# Binding a helical surface of a Flavobterium DUF4145 protein

A protein surface that mixes hydrocarbon side chains with acids, bases and amides poses a problem of solvation. Covering nonpolar groups is generally favorable, but covering their polar neighbors strips away water whose interactions must be replaced. The target here, a DUF4145 domain-containing protein from Flavobterium, presents such a surface, mostly on helices, to a 71-residue minibinder with two helices. All structures and effects on binding described below are computed, and none has been tested by experiment.

Target sequence: MKSIYNSYDTRELIERIDLLEENSKTLDGKLTAEMLYRQMLIELDIAFGKQDIKVSGLKKSLSVVFKNYFIKNALTQESHDYYYRKSPKELNTLELKLEVIQKINRIGNQGKHAIMKMHHPFWGKMTYHDWDKFVWDYMDNHLKQFGV

Starting binder sequence: NRARIEREERSQIQEHKDAKVVLGWVRARIARGGVSPGRAAEMERIAKRQIEDARRFFEEFLPRARRELRQ

Modelled complex:
């Protein structure tokens, strides 16, 4: 079983991210690498306690029952508009990529001690195991959408 | 206040460590090849800026903030 708390497994994620070019798109051509990085940054910053996200009524109703659906289908144009507004607008795609790599390295090196918030605005209470499964499956599934 | 500054200091210690790790990764990635000179320069510039941001925090901002708390 792969884990974000294992530096060998997070190195795999970083190697897959390294394969992406600035113009990379999902296999269906709809979404860009920039969109991926912005979503990854926000989810990681929530885990690190650095992002204070207010939950909308719509997202709240999708919460704990639809976590697996969100993991598989969160990278959409609608979700991108939300994450774009919440992420650093001044960073270009390469800067975003290196920020994602930095944060993945942090989790792999620190293990569970990197997690500073035991709550997700949409999924509620989060154990270290819940964070591990969520982040790994989220990143793995979205990287596969890019064919990496 | 003092609690906020202490939280920010802990965060910046971690950011500084992370920036050093990323610079190491960037240099190793460049050494493996397949990165254009322009991209390599941009990658190094970004990683070094992050390290300089941490230096400014510890050498400039933090001492000033602590002096203000004593007043």
């Amino acid at each position: 079983m792969k884990s974000i708390y294992n530096s060998y497994d997070t190195r795999e994620l970083i190697e897959r991210i390294d394969l992406l070019e600035e113009n990379s798109k999902t296999l269906d051509g709809k979404l860009t690498a920039e969109m991926l990085y912005r979503q990854m940054l926000i989810e990681l910053d929530i885990a690190f306690g650095k992002q204070d996200i207010k939950v909308s009524g719509l997202k709240k109703s999708l919460s704990v029952v639809f976590k697996n659906y969100f993991i598989k289908n969160a990278l959409t144009q609608e979700s991108h508009d939300y994450y774009y507004r919440k992420s650093p607008k001044e960073l270009n795609t390469l800067e975003l990529k290196l920020e994602v790599i930095q944060k993945i390295n942090r989790i792999g090196n620190q293990g569970k001690h990197a997690i500073m918030k035991m709550h997700h605005p949409f999924w509620g209470k989060m154990t270290y195991h819940d964070w591990d499964k969520f982040v790994w499956d989220y990143m793995d599934n979205h990287l596969k959408q890019f064919g990496v | 206040n003092r609690a906020r500054i202490e939280r920010e200091e802990r965060s910046q210690i971690q950011e500084h460590k992370d920036a050093k790790v990323v610079l190491g990764w960037v240099r190793a990635r460049i050494a493996r090849g397949g990165v254009s000179p322009g991209r390599a320069a941009e990658m190094e510039r970004i990683a070094k800026r992050q390290i300089e941001d941490a230096r400014r925090f510890f050498e400039e901002f933090l001492p000033r903030a602590r002096r203000e708390l004593r007043q």

Each trial makes one or more substitutions in the incumbent, the best design so far, and is judged against it.

## Binder positions 50 and 18

The first trial, Q50F, scores far above the starting design. With Gln50 on its second helix, the binder cannot be placed reliably on the target, whereas Phe50 rests against target Leu98 and Glu99. An aromatic ring plausibly covers the leucine and the hydrocarbon stem of the glutamate better than a polar amide can. This variant becomes the incumbent.

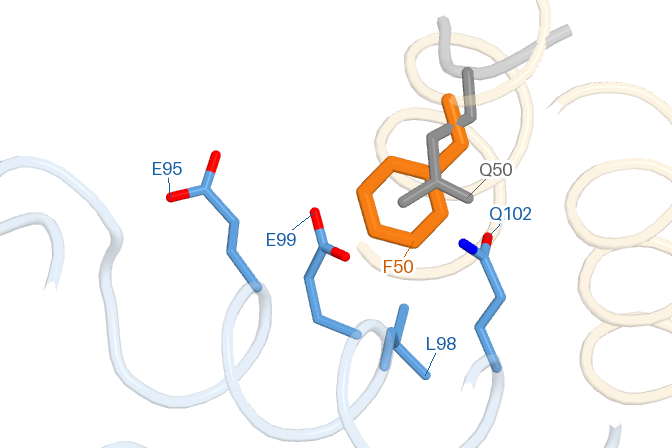
Q50F is shown with the old side chain in gray, the new one in orange, and target Glu95, Leu98, Glu99 and Gln102 in blue. The close-ups each come from a single predicted structure, whose polar contacts are dashed; the discussion ignores those that don't recur across predictions.

With D18A, on the first helix, predicted affinity is much lower. Binder Asp18 lies against target Gln102 and Arg106 and forms a salt bridge with the arginine. Alanine cannot pair with that charge, which may be why the variant has no dependable binding mode.

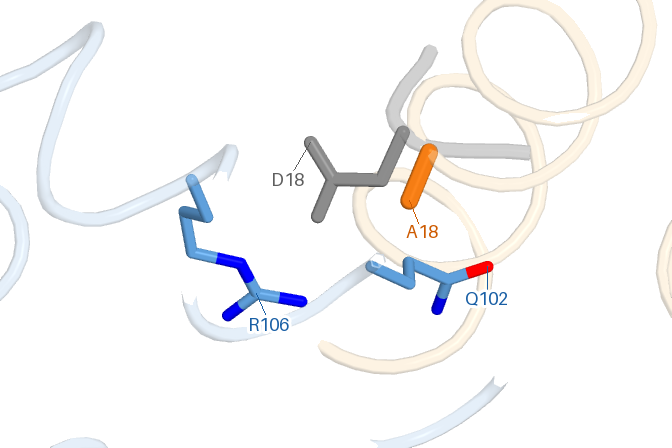
D18A is superimposed on the incumbent's pose, beside target Gln102 and Arg106.

D18S + F50Y is far inferior by the score, and its position on the target is uncertain. Serine is polar but lacks the charge that complements target Arg106, while tyrosine adds a hydroxyl to the ring that covers target Leu98 and Glu99. Either change could be responsible.

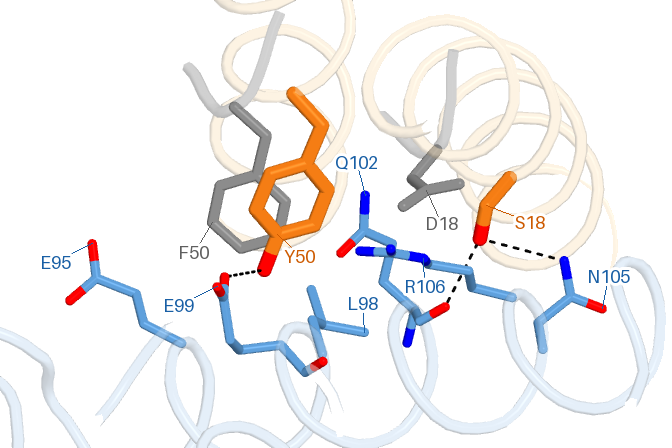
D18S + F50Y is shown with target Leu98, Glu99, Gln102 and Arg106 among the surrounding residues.

## Around target Ile14, Leu94 and Ile101

Under W25H + E42P, the modelled interface deteriorates sharply, leaving no convincing placement. In the incumbent, binder Trp25 touches target Ile14, Asp18 and Ile101, and binder Glu42 touches target Leu94. Histidine offers a smaller, more polar ring, and proline tends to disrupt a helix, but the trial does not separate these possible costs.

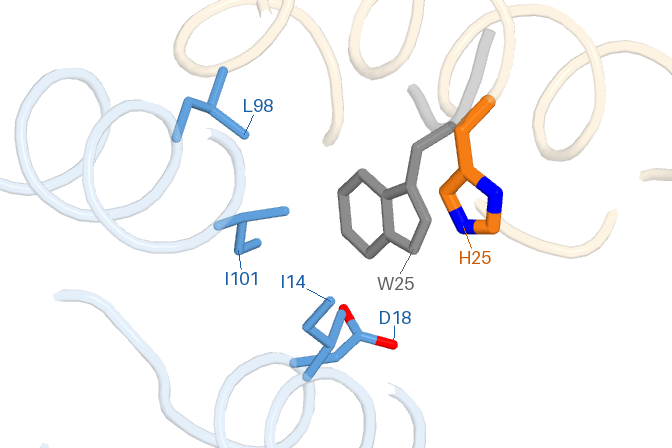
W25H is overlaid on the incumbent's pose, with target Ile14, Asp18, Leu98 and Ile101.

The V22L variant is expected to be a much stronger binder. Binder Val22 reaches only target Gln102, whereas Leu22 also meets Leu98 and Ile101. Elsewhere, binder Val26 leaves target Leu98, and binder Arg32 loses its salt bridge to target Asp18. The longer side chain's fit against nonpolar surface apparently outweighs those losses, and Leu22 is carried forward with Phe50.

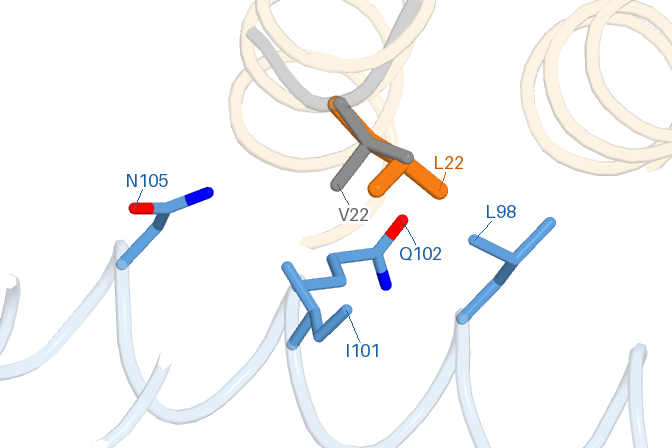
V22L is shown among target Leu98, Ile101, Gln102 and Asn105.

## The surroundings of target Arg106

D18V scores far below the new incumbent. Binder Val18 touches target Gln102, Asn105 and Arg106 but cannot form the aspartate's salt bridge. Binder Glu15 now pairs with Arg106 and Phe50 reaches Gln102, while binder Gln14 and Val21 lose their packing against Arg106 and Asn105, respectively. A salt bridge from another position seems insufficient to replace the original arrangement.

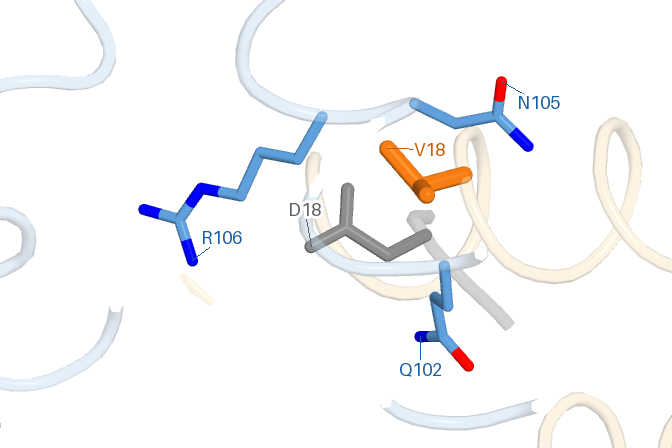
D18V is shown facing target Gln102, Asn105 and Arg106.

Predicted affinity is also far lower for Q14R + R49Y. Binder Gln14 lies along target Arg106 and hydrogen-bonds to Gln110; Arg14 loses that bond and brings a positive charge close to Arg106. On the second helix, Tyr49 makes no lasting contact in place of the salt bridge from Arg49 to target Glu95. Both changes look electrostatically unfavorable, though their shares are unknown.

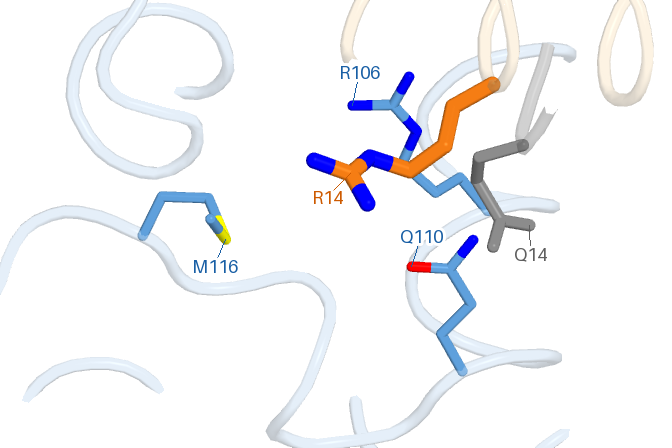
Q14R is shown near target Arg106, Gln110 and Met116.

## The first helix and the binder's periphery

W25V makes the modelled interface deteriorate greatly. Binder Trp25 spans target Ile14 and Ile101, but Val25 keeps no consistent contact. Binder Leu22 also loses target Leu98 and Ile101, and Val21 loses Asn105, although binder Ala19 gains a backbone hydrogen bond to target Gln102. Since valine is itself nonpolar, the result suggests that size and shape matter here.

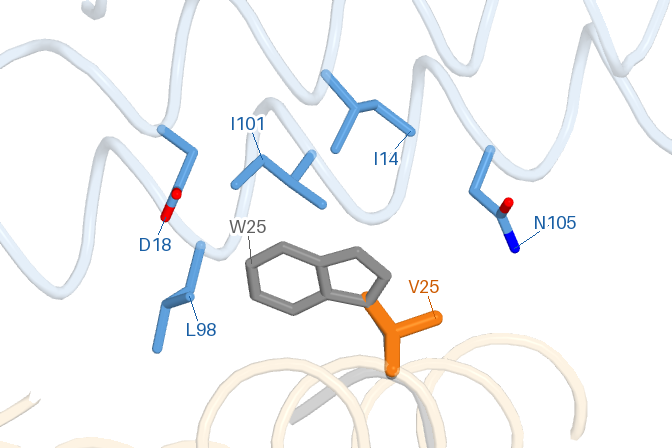
W25V is shown with target Ile14, Asp18, Leu98, Ile101 and Asn105.

R70A scores about level with the incumbent. Neither arginine nor alanine engages the target steadily from this position near the binder's C terminus, so there is little at the interface to gain or lose. Arg70 is retained.

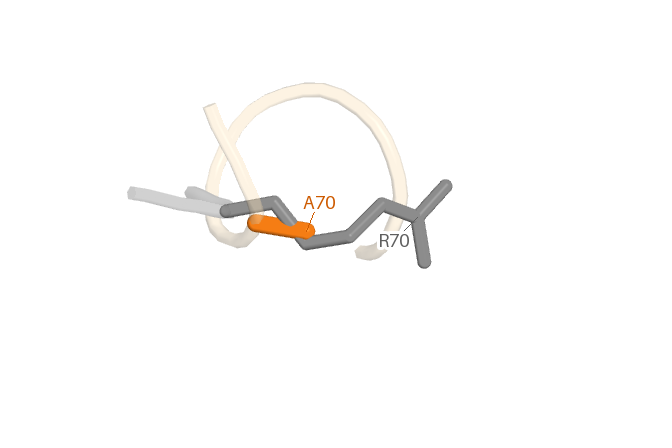
R70A is shown with the earlier binder laid onto the new pose and no target residue close enough to draw.

D18E is far inferior by the score. Binder Glu18 still touches target Gln102 and Arg106 and keeps the salt bridge, and the only contact lost is between binder Val21 and target Asn105. The contacts do not fully explain so large a drop. Taken with the alanine and valine variants, it suggests that this position depends on aspartate's short reach as well as its charge.

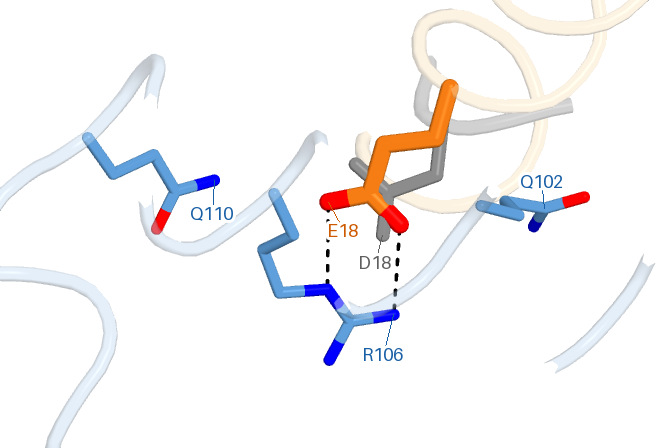
D18E is shown beside target Gln102, Arg106 and Gln110.

Q12H leaves predicted affinity essentially unchanged. Neither side chain at binder position 12 has a persistent partner on the target. The backbone hydrogen bond between binder Ala19 and target Gln102 appears without evident benefit, and the variant is not adopted.

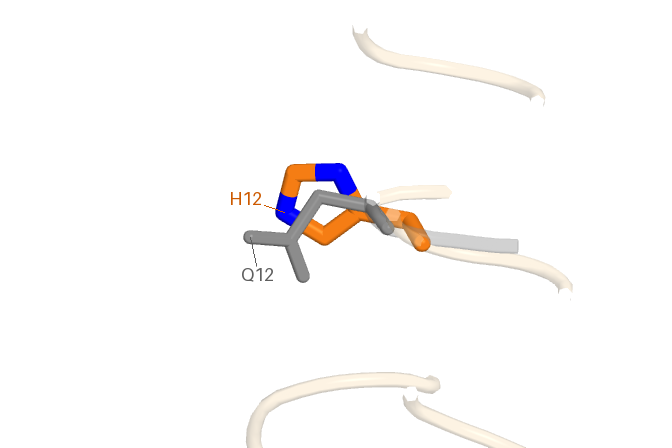
Q12H is shown with no target residue within drawing distance.

Q12H + R55I scores above the incumbent and replaces it. Neither position holds a steady contact with the target before or after, so direct contacts do not account for the gain. Because Q12H alone is neutral, the comparison points to Ile55, possibly in combination with His12. An effect on the binder's own conformation is conceivable but not demonstrated.

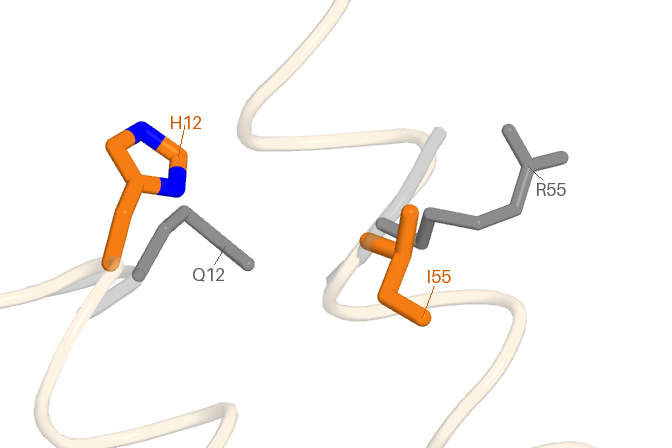
Q12H + R55I is shown on the binder, with no target residue near enough to include.

## From target Leu94 to Asp18 and Ile14

With E42I, the modelled interface is about as good as before. Binder Glu42 rests on target Leu94, whereas Ile42 only grazes it, and binder Met43 loses its own contact with that leucine. A more hydrophobic side chain therefore need not pack more closely against a hydrophobic neighbor. Glu42 stays.

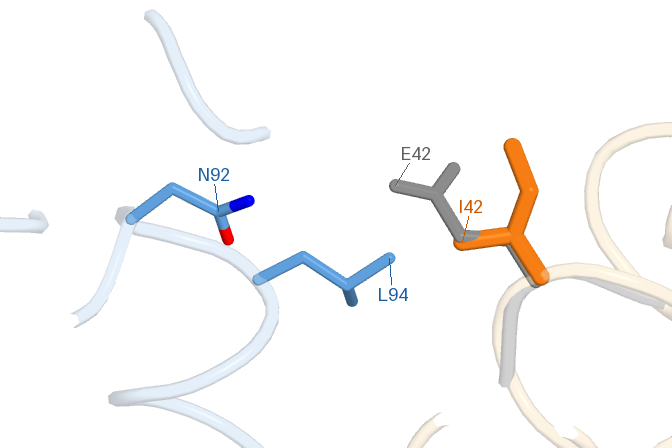
E42I is shown next to target Asn92 and Leu94.

The R29Y variant is expected to be a much weaker binder. Binder Arg29 lies against target Asp18 and forms a salt bridge with it, and with tyrosine no well-defined complex emerges. The likely reason is that a neutral ring, even one able to donate a hydrogen bond, is a poorer partner for this carboxylate than a flexible cation.

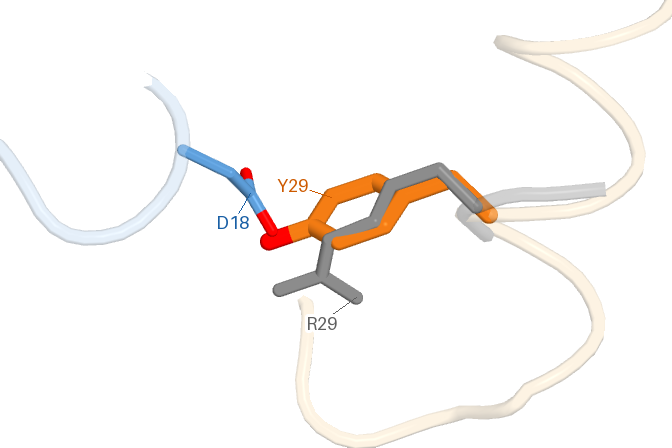
R29Y is superimposed on the incumbent's pose, opposite target Asp18.

E15Y + W25F scores far below the incumbent. Binder Tyr15 trades the glutamate's salt bridge with target Lys50 for a hydrogen bond to Glu99 and contact with Gln102. Binder Phe25 still reaches target Ile14 and Ile101, but binder Val21 and Leu22 lose Asn105 and Ile101, respectively. The missing charge pair, looser packing around a smaller ring, or both may be at fault.

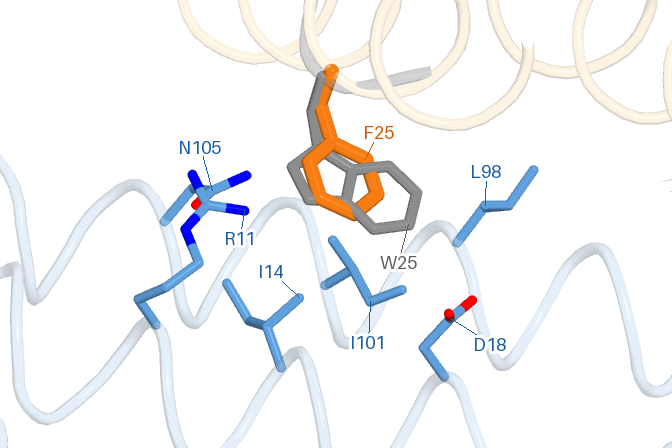
W25F is shown amid target residues including Ile14, Asp18, Ile101 and Asn105.

## The acidic residues beside target Leu94

For R39W, predicted affinity is far lower. Binder Arg39 pairs with target Glu22 while lying against Leu94, a dual role suited to a charged tip on a hydrocarbon stem. The tryptophan variant has no reliable placement, perhaps because its bulky ring fits poorly and offers no suitable polar contact in exchange.

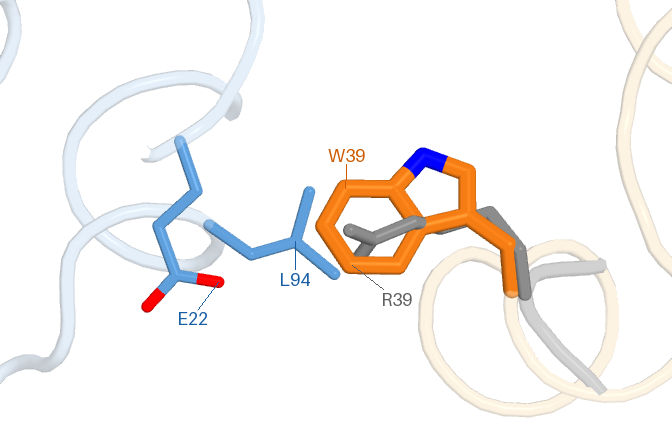
R39W is shown with target Glu22 and Leu94.

A19G + R39Y is roughly equal to the incumbent by the score. Binder Tyr39 keeps the contact with target Leu94 and replaces the Glu22 salt bridge with a hydrogen bond to target Lys97. Binder Gly19 loses the backbone hydrogen bond and only brushes target Gln102, while binder Trp25 gains contact with target Asp18. A positive charge at position 39 thus appears dispensable, at least alongside Gly19. Neither substitution is carried forward.

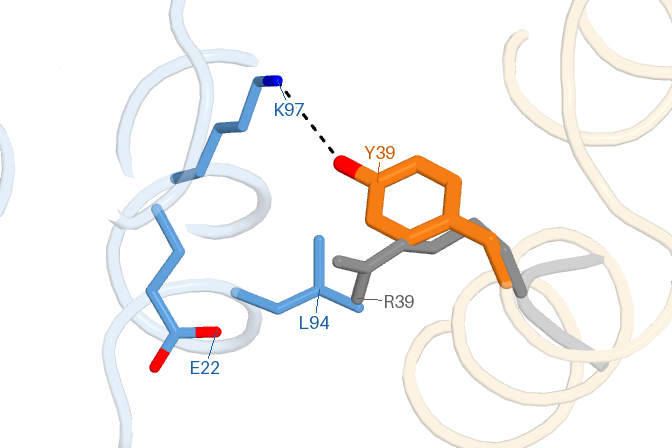
R39Y is shown near target Glu22, Leu94 and Lys97.

R29A + R49L is expected to give a far weaker binder, and its orientation on the target is unresolved. The pair removes the salt bridges from binder Arg29 to target Asp18 and from binder Arg49 to target Glu95. The result agrees with the earlier trials that replace these arginines, although it cannot apportion the loss between them.

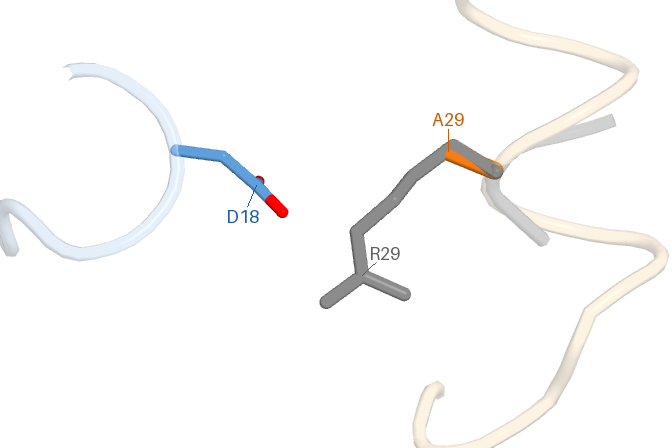
R29A is overlaid on the incumbent's pose, beside target Asp18.

## The interface as a whole

The best design carries Q12H + V22L + Q50F + R55I. It scores far above the starting design, and its interface is predicted with confidence.

Final binder sequence: NRARIEREERSHIQEHKDAKVLLGWVRARIARGGVSPGRAAEMERIAKRFIEDAIRFFEEFLPRARRELRQ

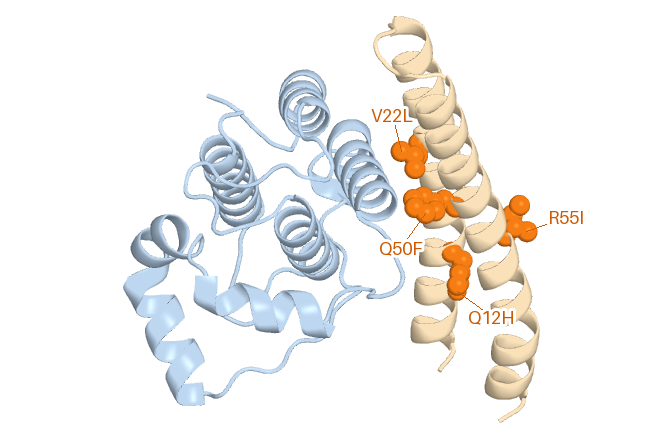
The final complex is shown with the target in pale blue, the binder in pale orange, and the side chains that differ from the start as orange spheres.

The predictions favor a binder that covers the target's nonpolar patch with side chains of sufficient reach: phenylalanine at binder position 50 against Leu98, leucine at 22 against Leu98 and Ile101, and tryptophan at 25 across Ile14 and Ile101. Binder Met43 and Ile46 extend this cover over target Leu94 and Leu98, though neither is varied in these trials.

Around the patch, the models favor complementary charges, most clearly aspartate at binder position 18 for target Arg106 and arginine at 29 for target Asp18. Binder Gln14, Glu15 and Arg49 suit target Gln110, Lys50 and Glu95, respectively, but the evidence for each comes from paired substitutions. Binder position 39 appears to need contact with target Leu94 together with a polar interaction, supplied by arginine or, alongside Gly19, by tyrosine.

The predictions weigh against shrinking binder Trp25, placing tryptophan at 39, removing the charge of Arg29, or replacing binder Asp18, even with glutamate. A cation beside target Arg106 and a proline within the binder's second helix are also suspect, though neither is tested alone.